# Nanobody mutations against an alkyl hydroperoxide reductase

The target is alkyl hydroperoxide reductase from unclassified Bacteroidota, possibly a single domain of it.

Target sequence: MKYLFAILIGLIVLQSCTSNSSSDKAVSISVLNFDELEPYLHLENDTTYIVNFWATWCKPCVHELPDFEQLAADYKNEKVKFLLVSLDFPQQLETQVVPFIKEHKLKSEVVLLFDTNANVWINKVSEEWSGSIPATLVYNKNIRTFHEGAYSYDELKSIIELNKL

Starting nanobody, numbered sequentially along the chain: QVQLVESGGGLVQPGGSLRLSCVDSRSILSDYLTNWYRQAPGKERELVAALYPDGRTDYADSVKGRFTISRDNAKNTVYLQMRDLKPEDTAVYYCNLIRPGGGGDNPWGQGTQVTVSS

Folding the sequences together gives this model.
């Protein structure tokens, strides 16, 4: 009959369940005009450079990118470097390009090319280029080749093996 | 050489509708940033609408909700559907194309006159 009030000073150890969502690595993409891009197209060393021109809205570009990324991984310990040059408009950088890189887990370096001056930069990349994408520049100190169109894994691998130093 | 042809302008009463067309003689509109501009007498040319390759759009505040930009890739044609037209919409309307990566020649078409009678 009738309650005894025991003063229970319970030390509740609250483990702070802070939801530290360090989920996504921040992606920072340089937006370059052509004068800023051009030095990356003319590096003089023993490295073979694969420069791919693409955009998120370009279906054949998107379809070939897994092969480029696989090749970049296969050549990670060799003097072969990949540069992915997006031709997306700068207004689409945060809404399209950055989300695309995250979703597809692209590992290669990505830059965005947009030239605010009305210069004809396409011919400076290659005189034969119509400006259509996908397109790929392969160069080193000895060779410079340009291809308008998609590459398969085996096609690009053969070009790298034929030309690497 | 790019050749742009605007059409569909005319005289319309306030509250009326017009559909402008822009045709490119080449078949590459889907990859371009496509813009509609207008120029009223004595004013600078101003951006009205933009259509990106991925289908996103931007509009000037003065036309938002009344104008719609669209594209028919099979016809190499860009449209500007204008509804609820006002006297202040009176201008010559131009389309313009910007290539991926920017640069190059961004030629103006000849334009099409839109007149909204008071």
């Amino acid at each position: 009959m009738k309650y005894l009030f025991a003063i229970l000073i319970g030390l509740i150890v609250l483990q702070s369940c802070t939801s530290n969502s360090s989920s996504d690595k921040a992606v920072s993409i340089s937006v370059l005009n052509f004068d800023e891009l051009e030095p990356y197209l003319h590096l003089e060393n023993d490295t073979t450079y694969i420069v791919n021109f693409w955009a998120t809205w370009c279906k054949p570009c998107v379809h070939e990118l897994p092969d480029f990324e696989q090749l970049a991984a296969d050549y990670k310990n060799e003097k072969v470097k990949f540069l992915l040059v997006s031709l997306d408009f700068p207004q689409q950088l945060e809404t399209q390009v950055v989300p695309f890189i995250k979703e597809h887990k692209l590992k290669s370096e990505v830059v965005l090319l947009f030239d605010t001056n009305a210069n004809v930069w396409i011919n400076k990349v290659s005189e034969e280029w119509s400006g259509s994408i996908p397109a790929t520049l392969v160069y080193n100190k000895n060779i410079r080749t340009f291809h308008e169109g998609a590459y398969s894994y085996d096609e690009l691998k053969s070009i790298i093996e034929l030309n690497k130093l | 050489q790019v050749q742009l042809v605007e059409s569909g302008g005319g005289l319309v009463q306030p509250g009326g509708s017009l559909r402008l067309s822009c045709v490119d003689s080449r078949s590459i509109l889907s990859d371009y940033l496509t813009n509609w501009y207008r120029q009223a007498p004595g004013k600078e040319r101003e951006l009205v609408a933009a259509l990106y390759p991925d289908g996103r759009t931007d509009y000037a505040d003065s036309v938002k909700g009344r104008f719609t930009i669209s594209r028919d890739n099979a016809k190499n044609t860009v449209y500007l559907q204008m509804r609820d037209l006002k006297p202040e919409d009176t201008a010559v309307y131009y389309c313009n194309l910007i290539r991926p990566g920017g640069g190059g020649d961004n030629p103006w078409g000849q334009g099409t006159q839109v007149t909204v009678s008071s």

However plausible they seem, all structures and binding effects here are predicted, not measured.

## G103F

Q: Does G103F do anything to binding at all?

A: Yes, it greatly weakens predicted binding. The nanobody's Gly103, in CDR3, makes a backbone-to-backbone hydrogen bond with target Asp115. With phenylalanine, no reliable complex emerges, perhaps because such a close approach leaves no room for a ring.

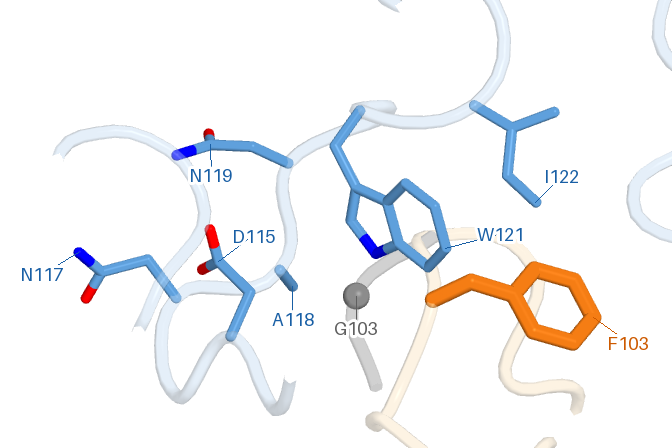
G103F overlaid on the earlier pose near target Asp115 and Trp121, with the old residue gray, the new orange and the target blue. The close-ups each come from a single predicted structure, whose polar contacts are dashed; the text counts only contacts that most of the models share.

## P100L

Q: Consider P100L. Does it raise, lower or preserve binding?

A: It lowers predicted binding sharply. Pro100 in CDR3 rests against target Trp57 and Leu87, whereas the leucine variant has no convincing placement. Leucine is also nonpolar, so proline's compact shape or backbone restraint probably matters.

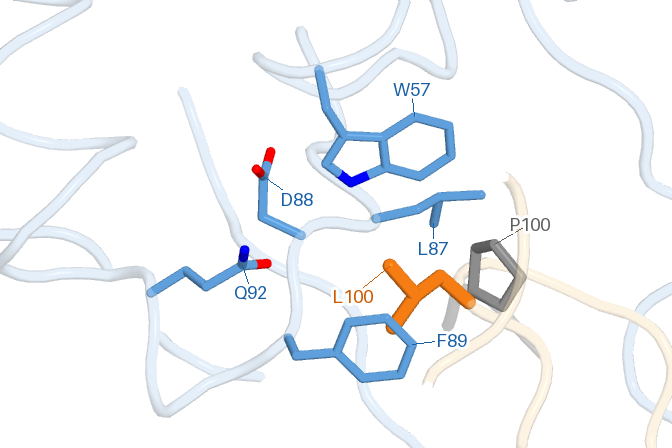
P100L overlaid on the earlier pose near target Trp57, Leu87 and Phe89.

## Y52F

Q: Is the Y52F variant better, worse or the same as the current lead?

A: Better, by prediction, and it becomes the current lead. Both rings at this CDR2 position lie against target Phe89, Gln91 and Gln92, so the contacts do not explain the gain. Removing the hydroxyl may spare the cost of burying an unpaired polar group.

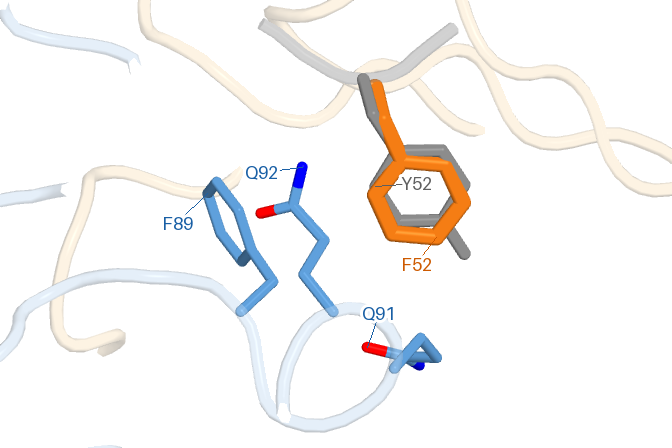
Y52F beside target Phe89, Gln91 and Gln92.

## I98E

Q: Does I98E strengthen or weaken the complex?

A: It weakens the modelled complex and is set aside. Ile98 in CDR3 contacts target Phe89 and Phe114, while glutamate keeps only Phe89. The nanobody's Gly101 gains a backbone hydrogen bond with target Leu87, but in this background that apparently does not offset the lost nonpolar packing.

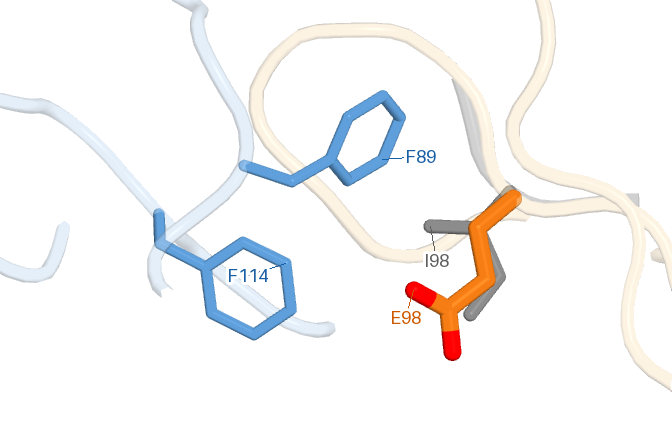
I98E beside target Phe89 and Phe114.

## D31G and G102A

Q: Is D31G with G102A an upgrade over the current lead?

A: No, it is a large predicted downgrade. Asp31 in CDR1 leans on target Trp57, and the backbone of Gly102 in CDR3 hydrogen-bonds to target Trp121. The variant's placement is uncertain. Losing the aspartate contact or crowding the loop with a methyl group could each be responsible.

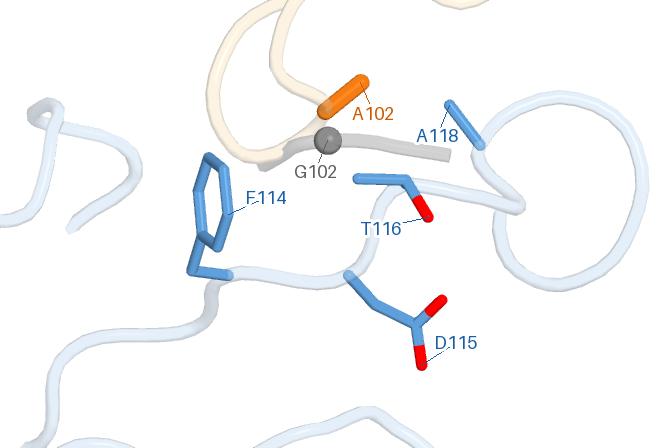
G102A near target Phe114, Asp115 and Thr116.

## L33E

Q: Does L33E have any effect on binding?

A: Yes, predicted binding becomes far weaker. Leu33 in CDR1 sits against target Phe89, and glutamate yields no dependable pose. A carboxylate likely pays heavily for leaving water to face an aromatic ring.

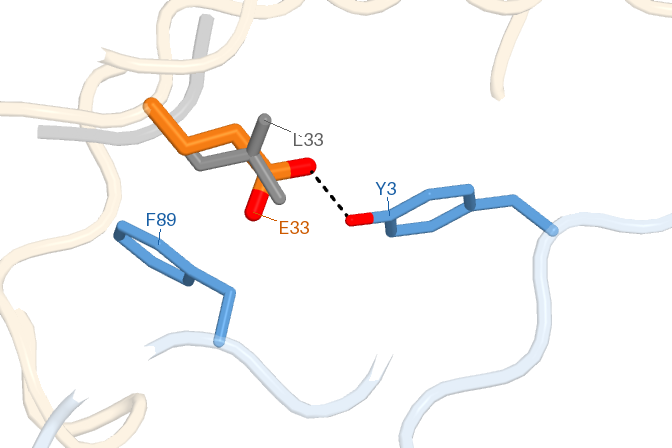
L33E with target Phe89 and Tyr3.

## D31F and G102V

Q: Consider D31F with G102V. Do they raise, lower or preserve binding?

A: They lower predicted binding steeply. With no credible complex, neither Asp31's contact with target Trp57 nor Gly102's bond to target Trp121 can be confirmed. Both pairs tried here give position 102 a side chain, which hints at crowding, but both also remove Asp31.

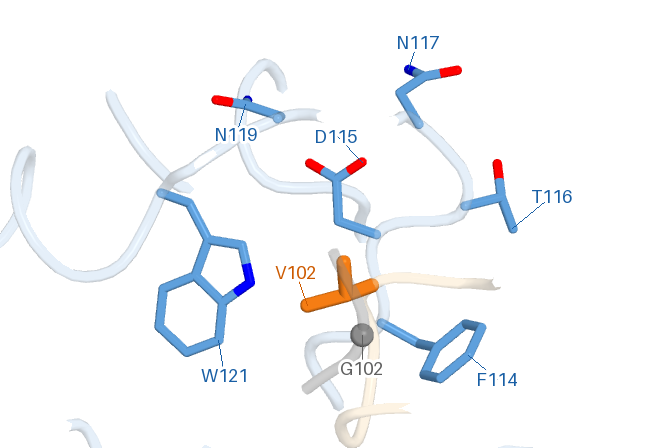
G102V overlaid on the earlier pose near target Asp115 and Trp121.

## G103V and G104N

Q: Is the G103V and G104N variant better, worse or the same as the current lead?

A: Far worse, as computed. Gly103 bonds to target Asp115, while its CDR3 neighbor Gly104 only brushes target Asn117, Ala118 and Asn119. The variant finds no clear binding position. Branched valine may restrict the loop, though its effect cannot be separated from asparagine's.

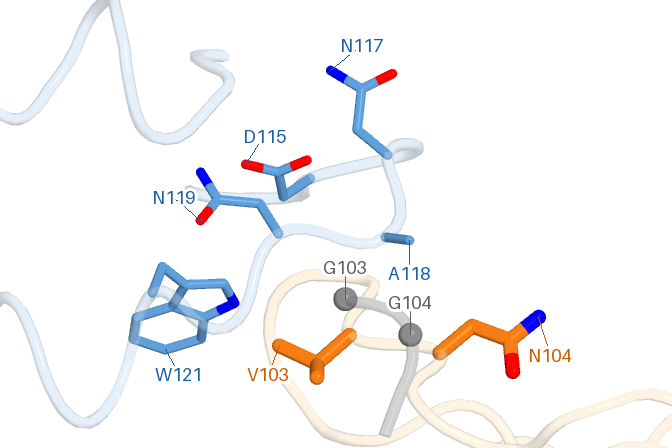
G103V and G104N overlaid on the earlier pose near target Asp115, Asn117 and Asn119.

## G103E

Q: Does G103E strengthen or weaken the complex?

A: It greatly weakens the predicted complex. Gly103's backbone pairing with target Asp115 gives way to an unresolved pose. Charge repulsion is possible, but uncharged phenylalanine fares similarly, so a need for glycine's small size or flexibility fits better.

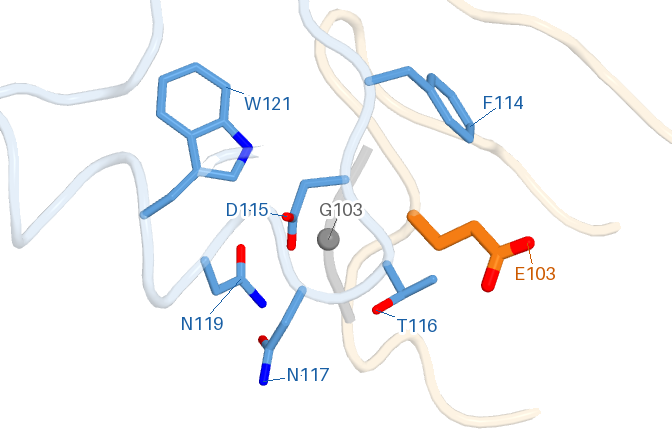
G103E near target Asp115, Asn117 and Trp121.

## P53Q

Q: Is P53Q an upgrade over the current lead?

A: No, it is a major downgrade in the prediction. Pro53 in CDR2 nestles against target Trp57 and Phe89, and the glutamine variant cannot be placed reliably. Proline's rigid ring probably suits these aromatic faces better than a long, flexible side chain.

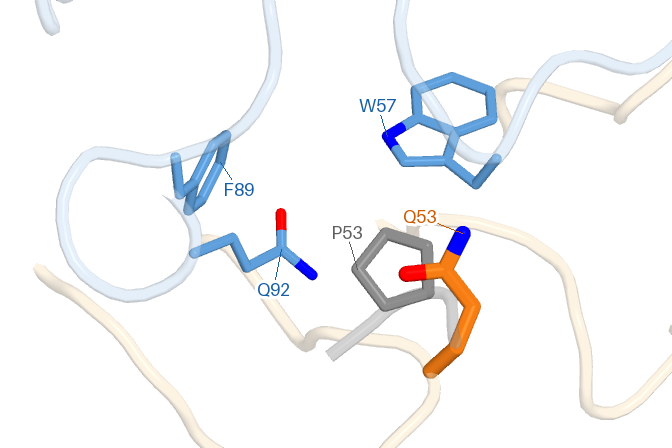
P53Q beside target Trp57, Phe89 and Gln92.

## L33P and G101Q

Q: Do L33P and G101Q do anything to binding?

A: Yes, they weaken computed binding substantially. In the current lead, Leu33 contacts target Phe89, and Gly101's backbone hydrogen-bonds to target Asp115 and Trp121. The variant has no trustworthy pose. Proline could distort the backbone, glutamine could crowd CDR3, or both.

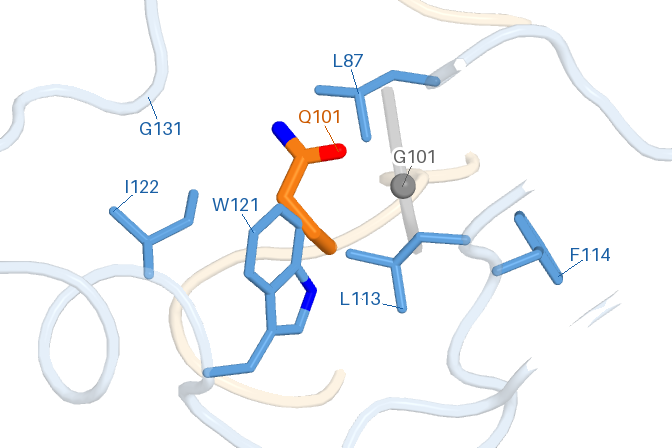
G101Q overlaid on the earlier pose near target Leu87, Phe114 and Trp121.

## R56I and I98E

Q: Consider R56I with I98E. Do they raise, lower or preserve binding?

A: They raise predicted binding greatly, and the pair joins Y52F in the current lead. In CDR2, Arg56 grazes target Gln91 and Thr95, while Ile56 grazes Gln92 and Gln96. Glu98 only skims target Phe89 and Phe114, where Ile98 packs, and the nanobody's Pro100 gains contact with Phe89.

Since I98E alone does worse, adding R56I makes the difference, though it is never tested without Glu98. Its faint contacts do not explain the gain, which may come from a subtle resettling of the loops.

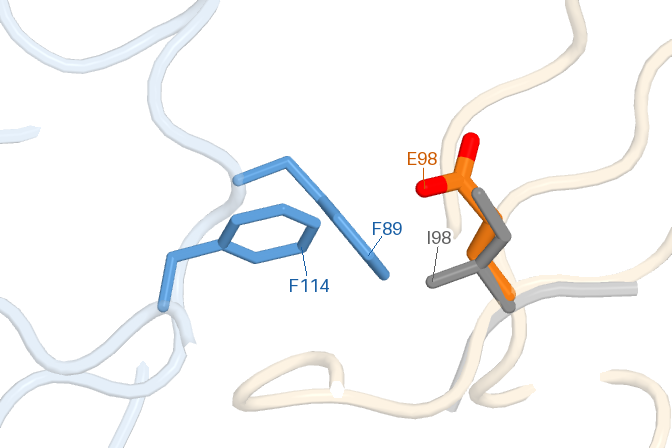
I98E beside target Phe89 and Phe114.

## P53L and I56V

Q: Is the P53L and I56V variant better, worse or the same as the current lead?

A: Much worse, by prediction. Pro53 packs against target Trp57 and Phe89, Ile56 lightly touches target Gln92 and Gln96, and the variant has no settled pose. The P53Q result makes losing proline the likelier cause, but valine may contribute.

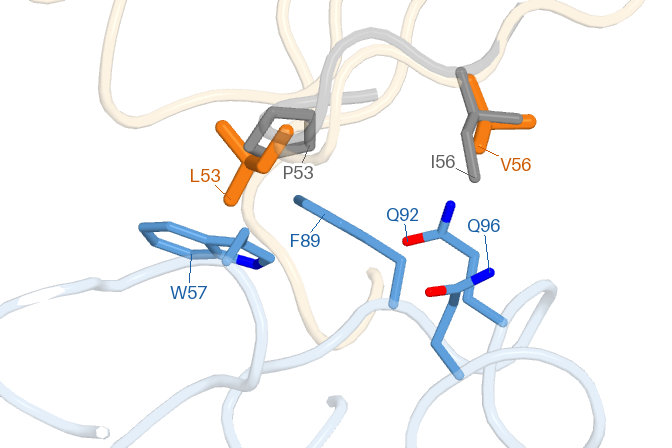
P53L and I56V overlaid on the earlier pose near target Trp57, Phe89, Gln92 and Gln96.

## N106D

Q: Does N106D strengthen or weaken the complex?

A: It weakens the modelled complex. Neither residue at this CDR3 position touches the target consistently. Yet Pro100 loses target Phe89, Gly102 loses its bond to target Trp121, and Gly104 loses the backbone hydrogen bond to target Asn119 that it makes in the current lead. The added charge may reshape the loop indirectly.

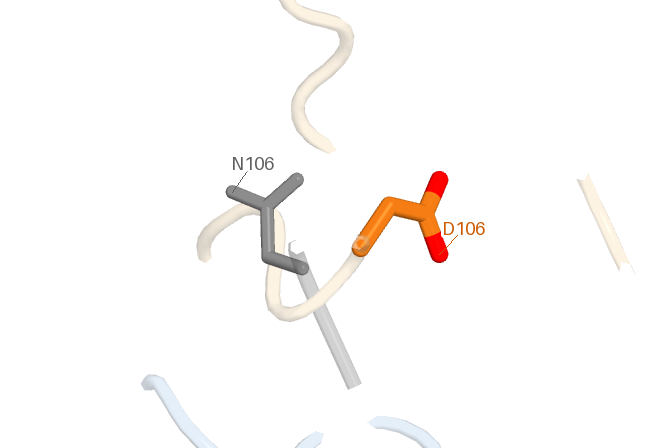
N106D, with no target residue close enough to be drawn.

## F52W

Q: Is F52W an upgrade over the current lead?

A: No, it is a steep predicted downgrade. Phe52 fits against target Phe89, Gln91 and Gln92, while tryptophan leaves the binding position in doubt. With tyrosine also trailing phenylalanine, the site seems to prefer a small, plain aromatic ring.

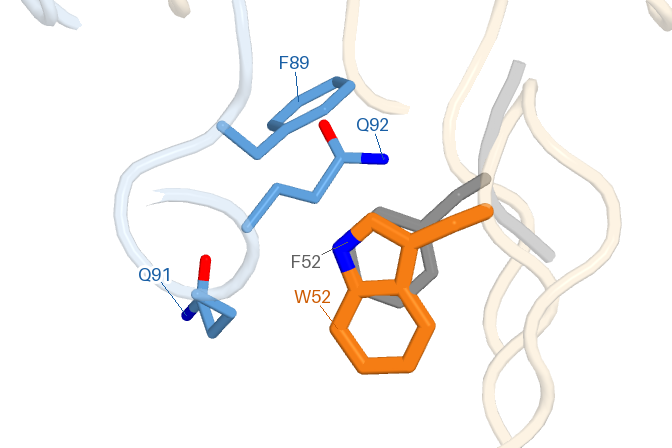
F52W beside target Phe89, Gln91 and Gln92.

## L33I and D54Y

Q: Do L33I and D54Y change binding at all?

A: Yes, expected binding drops sharply. Leu33 meets target Phe89, and Asp54 in CDR2 hydrogen-bonds to target Gln92, but the variant gives no reliable complex. Isoleucine's branching may fit poorly, or bulky tyrosine may disrupt the polar contact. Neither is tested alone.

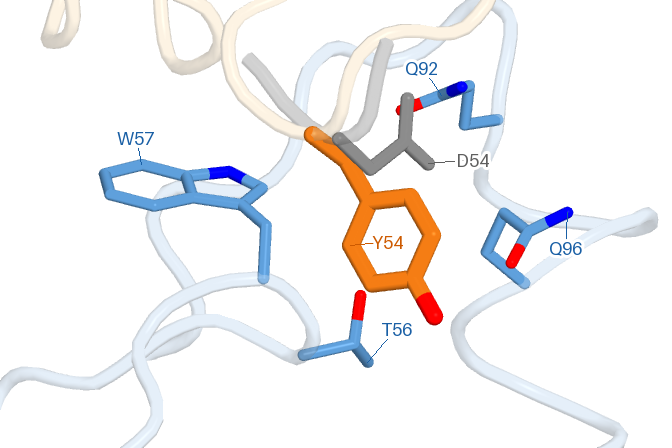
D54Y overlaid on the earlier pose near target Trp57, Gln92 and Gln96.

## G104R

Q: Consider G104R. Does it raise, lower or preserve binding?

A: It lowers predicted binding greatly. Gly104 pairs with target Asn119 through the backbone, whereas arginine merely grazes target Thr116 in a shifted pose. Gly101 and Gly102 lose their bonds to target Trp121, and Gly103 loses its bond to target Asp115. A side chain here seems to dislodge the whole glycine stretch.

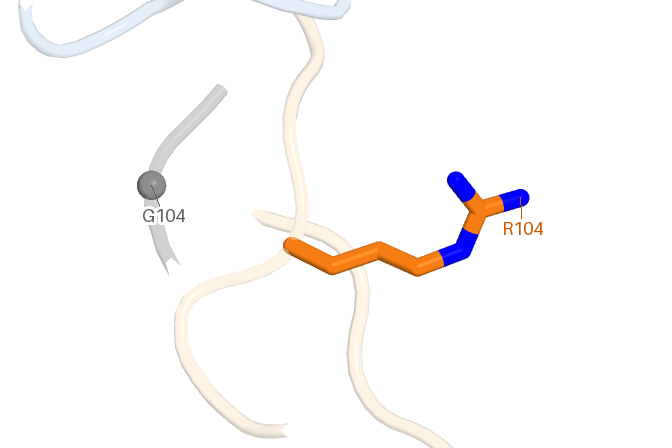
G104R with the old binder overlaid on the new pose and no target residue close enough to be drawn.

## The final design

The best design carries Y52F, R56I and I98E. It is predicted to bind far better than the start, with a confidently modelled interface.

Final sequence: QVQLVESGGGLVQPGGSLRLSCVDSRSILSDYLTNWYRQAPGKERELVAALFPDGITDYADSVKGRFTISRDNAKNTVYLQMRDLKPEDTAVYYCNLERPGGGGDNPWGQGTQVTVSS

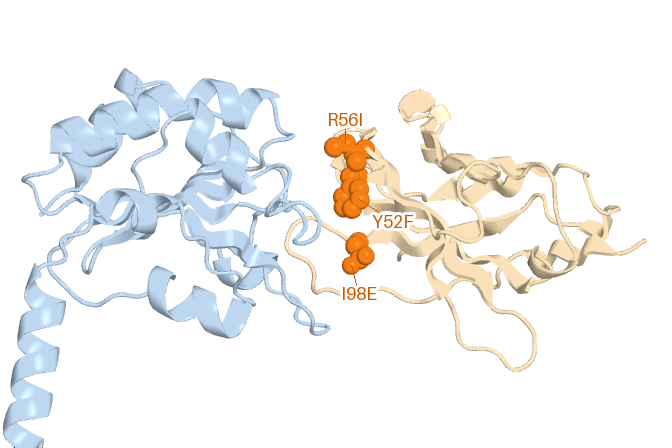
The final complex, with the target pale blue, the nanobody pale orange and the changed side chains as orange spheres.

## What this target wants from a binder

The predictions favor compact nonpolar side chains around target Trp57, Leu87 and Phe89, supplied by the nanobody's Leu33, Phe52, Pro53 and Pro100. They also favor glycines at nanobody positions 101 to 104, whose backbone hydrogen-bonds to target Asp115, Asn119 and Trp121. The evidence is most direct at 103 and 104, since 101 and 102 change only alongside other mutations.

The nanobody's Asp31, Asp54 and Arg99 contact target Trp57, Gln92 and Ile122 respectively, though their individual value is untested. Ile56 and Glu98 are favored as a pair, and Asn106 is preferred to aspartate despite having no steady contact.

The predictions argue against adding side chains to the glycine stretch, replacing either interface proline, putting a negative charge at 33 or enlarging the ring at 52.